# Antibody Fv design against an Enterococcus ArsC/Spx/MgsR family protein

The binder covers a stretch of helix and loop on an ArsC/Spx/MgsR family protein from an unclassified Enterococcus. This surface is rich in aromatic and aliphatic side chains, with some polar and charged residues among them. None of these designs has been made or assayed, so all structures and binding effects are predictions.

Target: MLTVYSSQNCTSSIKTKRWLEKNNVDFIEKSIAPQSMKSKDIKLLLRMIEDGPSELLNIYYKNIYCEFINHLNINELKFFLNDKPYVIQTPILVDEFRIVTGYNEFELLRFLPKRIERFDLASI

Starting Fv: VH: EVQLVESGGGLVQPGGSLRLSCAASEFNISSYLMSWVRQAPGKGLEWVSVIFYFDLSSYADSVKGRFTISRDSSKNTLYLQMNSLRAEDTAVYYCARDQYPVGFDYWGQGTLVTVSS VL: DIQMTQPPSPLFASVGDRVTITCRASQSIDDLLAWYQQKPGKAPKLLIYKASTLQSGVPSRFSGSGSETEFTLTISSLQPDDFATYYCQQSYALPFTFGQGTKVEIK

Computed backbone of the complex, before any changes:
């Protein structure tokens, strides 16, 4: 099930939700706001990112905070992101297979249902 | 109003040590990036060090390994421990609050460090 | 390290002049540039951040423009209080770096 982490008044979050709705992609929305992120949210995002928590930062904060945020333990990271949620690049789209940050039409195609052809069904 | 007051400057011989203090009021220093910025007499501004949330730090190459930035949240005070001082460390040292990405919005009035035989 | 270059100092001007101070970065810094004013014996004072945003309490005769590598501070009508040294500073990457400063002096 696709989860979309979004923030209020974020143009990219709005565009992303509109794109998903237009393409009939079901999703659960979770809000990013002060103190909104639970330990399970942090653990999920950390499982899905490849190069550390700095992947979650928006462009204004990435160059300064990259080294800092990548050295935080999980409790410190949860505290930091909940205290300063505005540093997070929204939207964040995550399912069991992948994570995407920001509005990116190319990456959004990966959330479309795959077509099943008759030969594929026969070979199960 | 927000205030930053530096202290601990003075005359020291090369190879000596000093500890600078910066007392902050009207804000919690643990909630901001805090930096030291120095200015040699008649020269421009040079960033020295920053302390991040959770006391992680970064340093200019010219001071790395000799200077240590720290803070005491219970005293709302920023420190710069300066070891192995050199003549080129002679400067007025400012502490500054960083409201990134705004920049250094509040500065102290500075404390003079003179490294001379 | 990102080098910040300000053209020659001092810059001579008279009260009422339009004064333009330039700053060049050795690489793109987006809009992450601040301008400071410093008077002798005083700490620097933030004037402009994010290239063009005026800090609260700063007179509207000050303005900033530019992006990427080329930035300008403009004083639309120089006042006696504006004779000072002006520094640009990038906040794009550590180490933070300043230009050498441009001193505005009376003609």

H: and L: mark the binder's heavy and light chains, each numbered sequentially, and unprefixed residues belong to the target. The baseline is the best design so far.

## 1. H:Ser31Leu, H:Phe52Tyr, H:Phe54Val

This candidate shows a large loss of predicted affinity. In the baseline, H:Phe52 lies against Ile64, Tyr65 and Phe68, H:Phe54 meets Phe68, Leu72, Glu76 and Phe79, and H:Ser31 grazes Lys84. The candidate cannot be placed reliably. Valine is plausibly too short to replace the ring, though either other substitution could contribute.

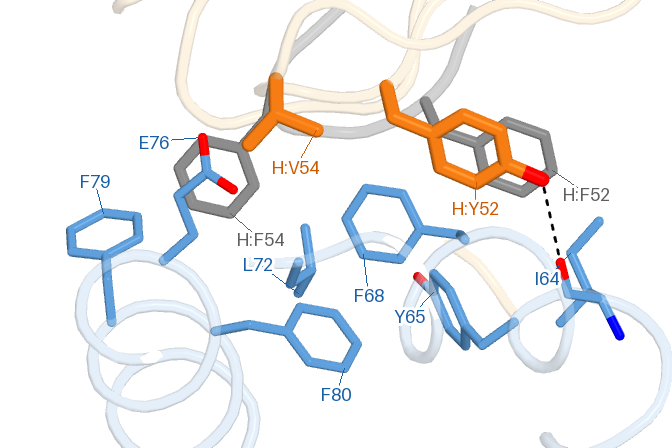
H:Phe54Val and H:Phe52Tyr near Ile64, Phe68 and Phe79, with old side chains gray, new ones orange and target residues blue. Each close-up shows one of several predicted models, with close polar atoms joined by dashes; the text goes by what most predictions agree on, which may be fewer bonds.

## 2. H:Tyr53Gln, H:Phe54Tyr

With these substitutions in place, the target is predicted to be engaged less well than by the baseline. H:Tyr53 rests on Phe68 and Phe80, but the new contacts are uncertain. Glutamine gives up that ring, while tyrosine at H:54 may push a hydroxyl into largely nonpolar surroundings.

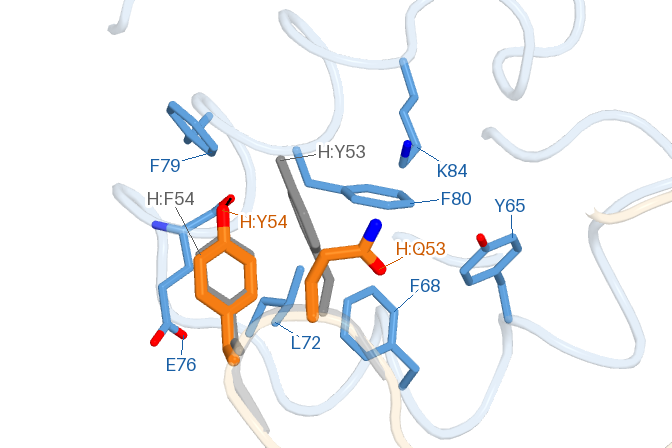
H:Phe54Tyr and H:Tyr53Gln with Phe68, Leu72, Phe79 and Phe80.

## 3. L:Tyr92Trp, L:Phe96Tyr

For this CDR-L3 pair, modelled binding improves. L:Tyr92 touches and hydrogen-bonds to Asn63. Tryptophan keeps the contact, bonds to Asn63 through its backbone and also reaches Ile59, so its broader ring may explain the gain. L:Tyr96 sits against Ile64 as phenylalanine does, and contact with Tyr65 passes from H:Phe52 to H:Tyr100. Both substitutions enter the baseline.

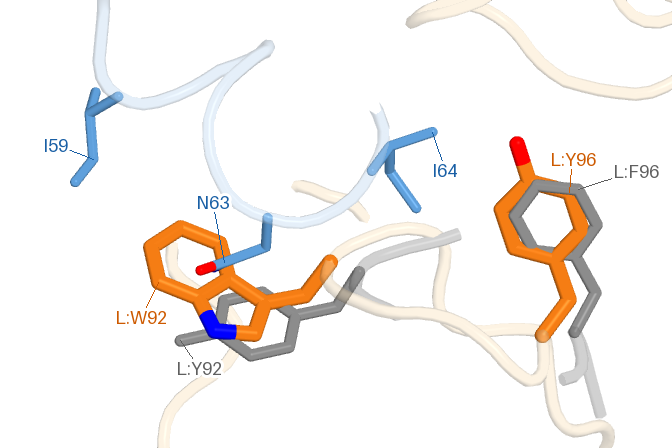
L:Tyr92Trp and L:Phe96Tyr beside Ile59, Asn63 and Ile64.

## 4. H:Phe54Ile, L:Lys50Arg

The takeaway here is that predicted binding deteriorates sharply. No dependable pose emerges. Isoleucine is hydrophobic but branched, and may fit poorly where the flat ring meets Phe68 and Phe79. Arginine keeps the charge of L:Lys50 but could disturb its fit against Tyr60.

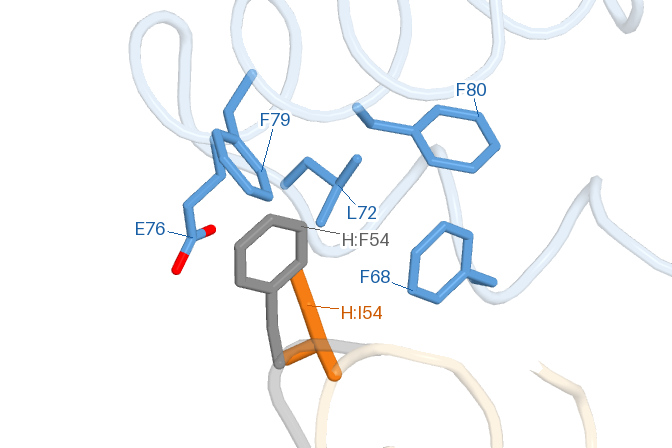
H:Phe54Ile among Phe68, Leu72, Glu76, Phe79 and Phe80.

## 5. L:Ser91Asn, L:Trp92Glu

Computed binding for this candidate falls far below the baseline. L:Ser91 only brushes Ile64, whereas L:Trp92 covers Ile59 and Asn63. The new arrangement is unresolved, but trading a broad ring for a carboxylate beside nonpolar Ile59 seems the likelier cost.

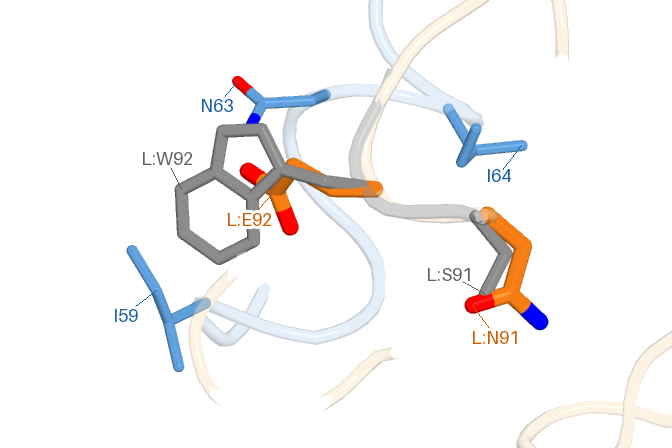
L:Trp92Glu and L:Ser91Asn laid onto the earlier design's pose, near Ile59, Asn63 and Ile64.

## 6. H:Tyr53Glu, H:Leu56Arg

The interaction between the target and this candidate is predicted to benefit. By now H:Tyr53 contacts Tyr65, Phe68, Phe80 and Lys84. Glutamate stays against the aromatics, hydrogen-bonds to Tyr65 and forms a salt bridge with Lys84. H:Arg56 retains leucine's contact with Phe68 and pairs with Glu76. Both side chains apparently offer carbon to the rings and a complementary charge to the neighbours. Contact with Tyr65 returns from H:Tyr100 to H:Phe52, and both substitutions carry forward.

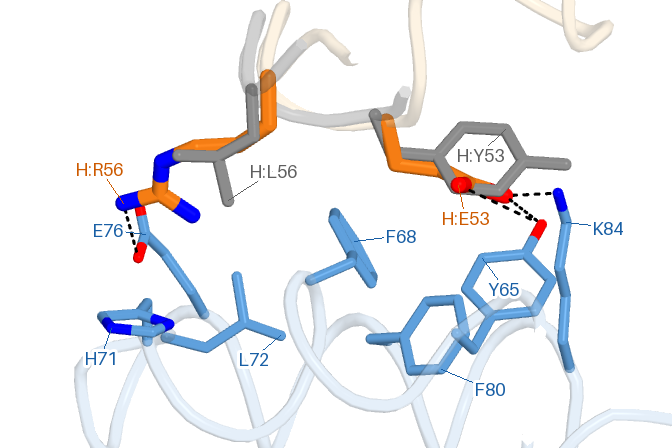
H:Tyr53Glu and H:Leu56Arg with Tyr65, Phe68, Glu76 and Lys84.

## 7. H:Leu33Pro, H:Phe52Pro, L:Leu94Ser

This trio gives a steep drop in predicted affinity. The original residues all face the patch around Ile64 and Tyr65, H:Leu33 only lightly. No trustworthy pose shows what follows, but the substitutions remove nonpolar bulk, and prolines may also distort the heavy-chain loops.

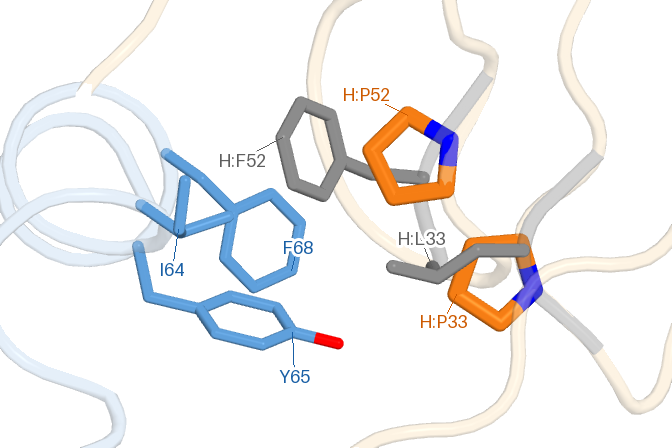
H:Phe52Pro and H:Leu33Pro laid onto the earlier design's pose, beside Ile64, Tyr65 and Phe68.

## 8. H:Phe54Gln, L:Leu94Met

With this pair in place, modelled engagement is much poorer than the baseline's. The candidate's position is uncertain. Methionine is a mild replacement for the leucine against Ile64, so suspicion falls mainly on the polar amide replacing the ring beside Leu72 and Phe79.

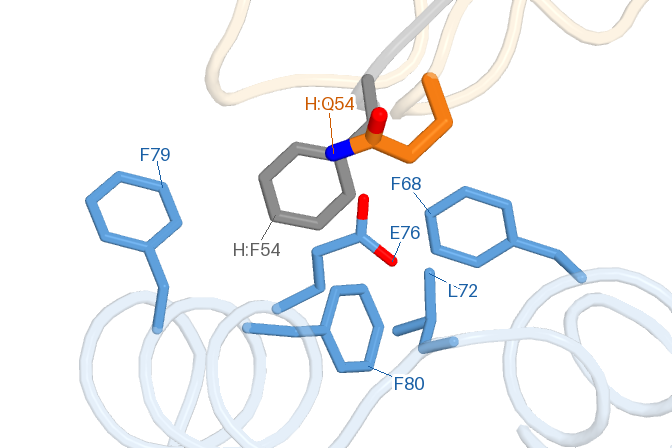
H:Phe54Gln with Phe68, Leu72, Glu76 and Phe79.

## 9. H:Tyr100Phe, L:Ser91Tyr, L:Ala93Asp

For these substitutions, modelled binding is essentially unaltered. Phenylalanine at H:100 still meets Tyr60, Tyr61 and Ile64, but loses tyrosine's hydrogen bond to the Tyr60 backbone. L:Tyr91, despite its size, only skims Ile64. L:Asp93 settles against Asn63 while L:Trp92 stops packing there. Either these changes matter little or they cancel, and the baseline stands.

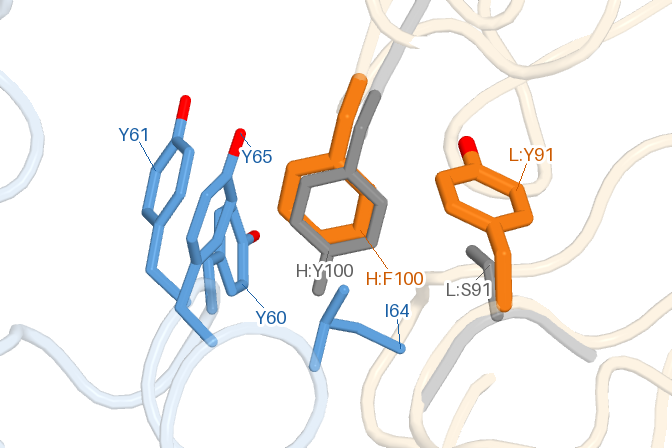
H:Tyr100Phe and L:Ser91Tyr near Tyr60, Tyr61 and Ile64.

## 10. H:Glu53Ile, H:Arg56Val

The upshot of this pair is that predicted binding weakens. Both new side chains touch Phe68, but the salt bridges to Lys84 and Glu76 disappear, along with the H:53 contacts to Tyr65 and Phe80. New contacts of H:Tyr100 with Tyr65 and H:Pro101 with Tyr60 do not compensate. This edge appears to reward reach and matched charge over hydrophobicity alone.

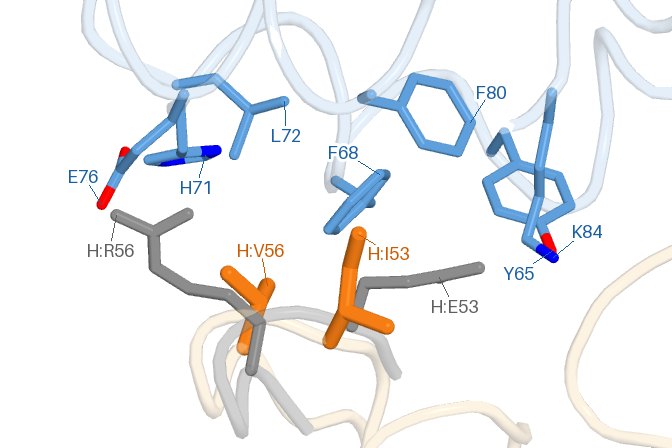
H:Glu53Ile and H:Arg56Val with Tyr65, Phe68, Glu76 and Lys84.

## 11. H:Phe52Val, L:Tyr96Trp

Comparing this candidate's computed binding with the baseline reveals a large loss. Both original rings contact Ile64, and their replacements cannot be located with confidence. Valine may leave a gap beside Tyr65 and Phe68, while tryptophan may crowd Ile64.

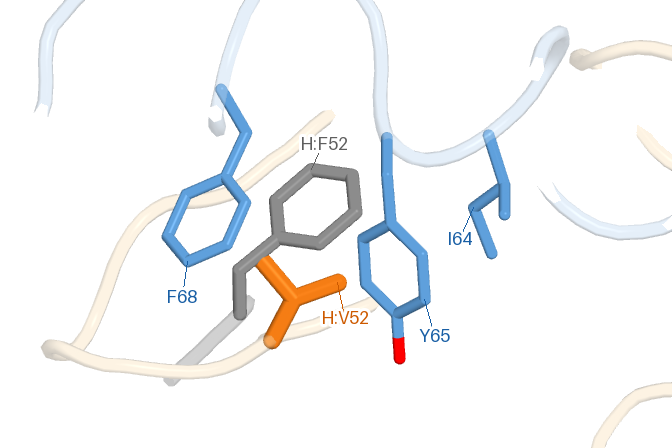
H:Phe52Val beside Ile64, Tyr65 and Phe68.

## 12. H:Phe52Glu, L:Asp30Leu, L:Tyr96Leu

This candidate's interaction with the target is expected to suffer badly. Its pose is unreliable. The same rings leave Ile64, and glutamate brings a charge to a patch with no evident counter-charge. L:Asp30 has only marginal contact with Ile59, so its replacement probably matters less.

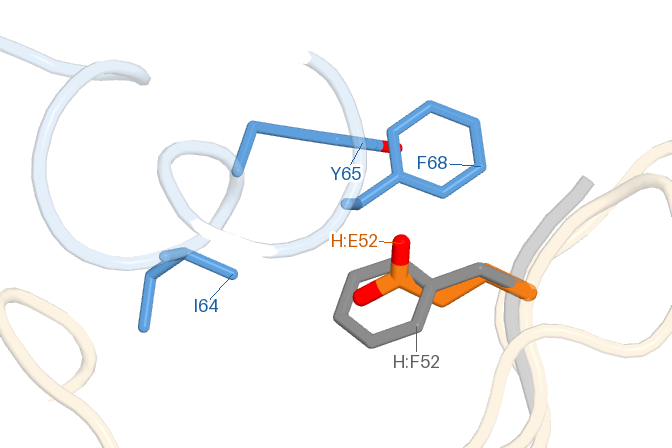
H:Phe52Glu laid onto the earlier design's pose, with Ile64, Tyr65 and Phe68.

## 13. H:Tyr100His, L:Asp30Asn, L:Ala93Ser

Together these give a gain in predicted affinity. Histidine preserves the hydrogen bond to the Tyr60 backbone and the contacts with Tyr61 and Ile64. It no longer lies against Tyr60, but its own backbone now bonds to Tyr61. L:Asn30 and L:Ser93 stay peripheral, and L:Trp92 loses its packing against Asn63. The added bond may explain the gain, though histidine is never tried alone. All three substitutions join the baseline.

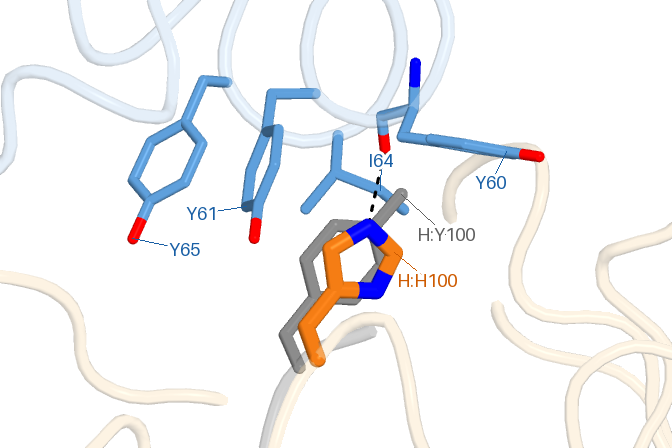
H:Tyr100His with Tyr60, Tyr61, Ile64 and Tyr65.

## 14. H:Glu53Val, H:Phe54Lys

With these installed, predicted engagement is far worse than the baseline's. No credible pose results. Valine cannot reproduce glutamate's bonds to Tyr65 and Lys84. Lysine could in principle pair with Glu76, but it replaces a ring nestled among Phe68, Leu72, Phe79 and Phe80.

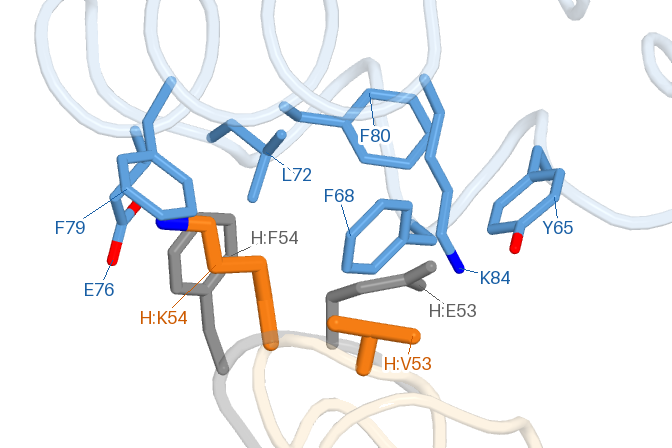
H:Phe54Lys and H:Glu53Val laid onto the earlier design's pose, near Phe68, Glu76, Phe79 and Lys84.

## What this target wants

Candidate 13 is the best overall, with a confidently modelled interface and far better predicted binding than the start. It carries H:Tyr53Glu, H:Leu56Arg, H:Tyr100His, L:Asp30Asn, L:Tyr92Trp, L:Ala93Ser and L:Phe96Tyr.

Final Fv: VH: EVQLVESGGGLVQPGGSLRLSCAASEFNISSYLMSWVRQAPGKGLEWVSVIFEFDRSSYADSVKGRFTISRDSSKNTLYLQMNSLRAEDTAVYYCARDQHPVGFDYWGQGTLVTVSS VL: DIQMTQPPSPLFASVGDRVTITCRASQSINDLLAWYQQKPGKAPKLLIYKASTLQSGVPSRFSGSGSETEFTLTISSLQPDDFATYYCQQSWSLPYTFGQGTKVEIK

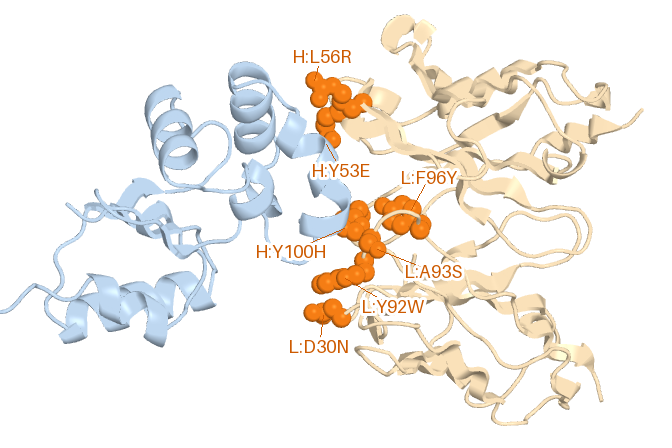
The final complex, with the target pale blue, the binder pale orange and side chains that differ from the start as orange spheres.

The predictions favor phenylalanine at H:52 and H:54, on either side of Phe68. Every candidate replacing either one fares worse, even with tyrosine, although each also carries other changes. Beside them, the preference is for long, charge-matched side chains: glutamate at H:53 for Lys84 and Tyr65, and arginine at H:56 for Glu76.

Elsewhere the models favor a hydrogen-bonding ring at H:100 against the Tyr60–Tyr61 loop, tryptophan at L:92 over Ile59, and leucine at L:94 with tyrosine at L:96 against Ile64. L:Asp31, L:Leu32 and L:Lys50 hold Tyr60, while L:30 and L:93 appear more tolerant. The predictions argue against shrinking the central rings, putting charges in their place, or trading the salt bridges for short hydrophobic side chains.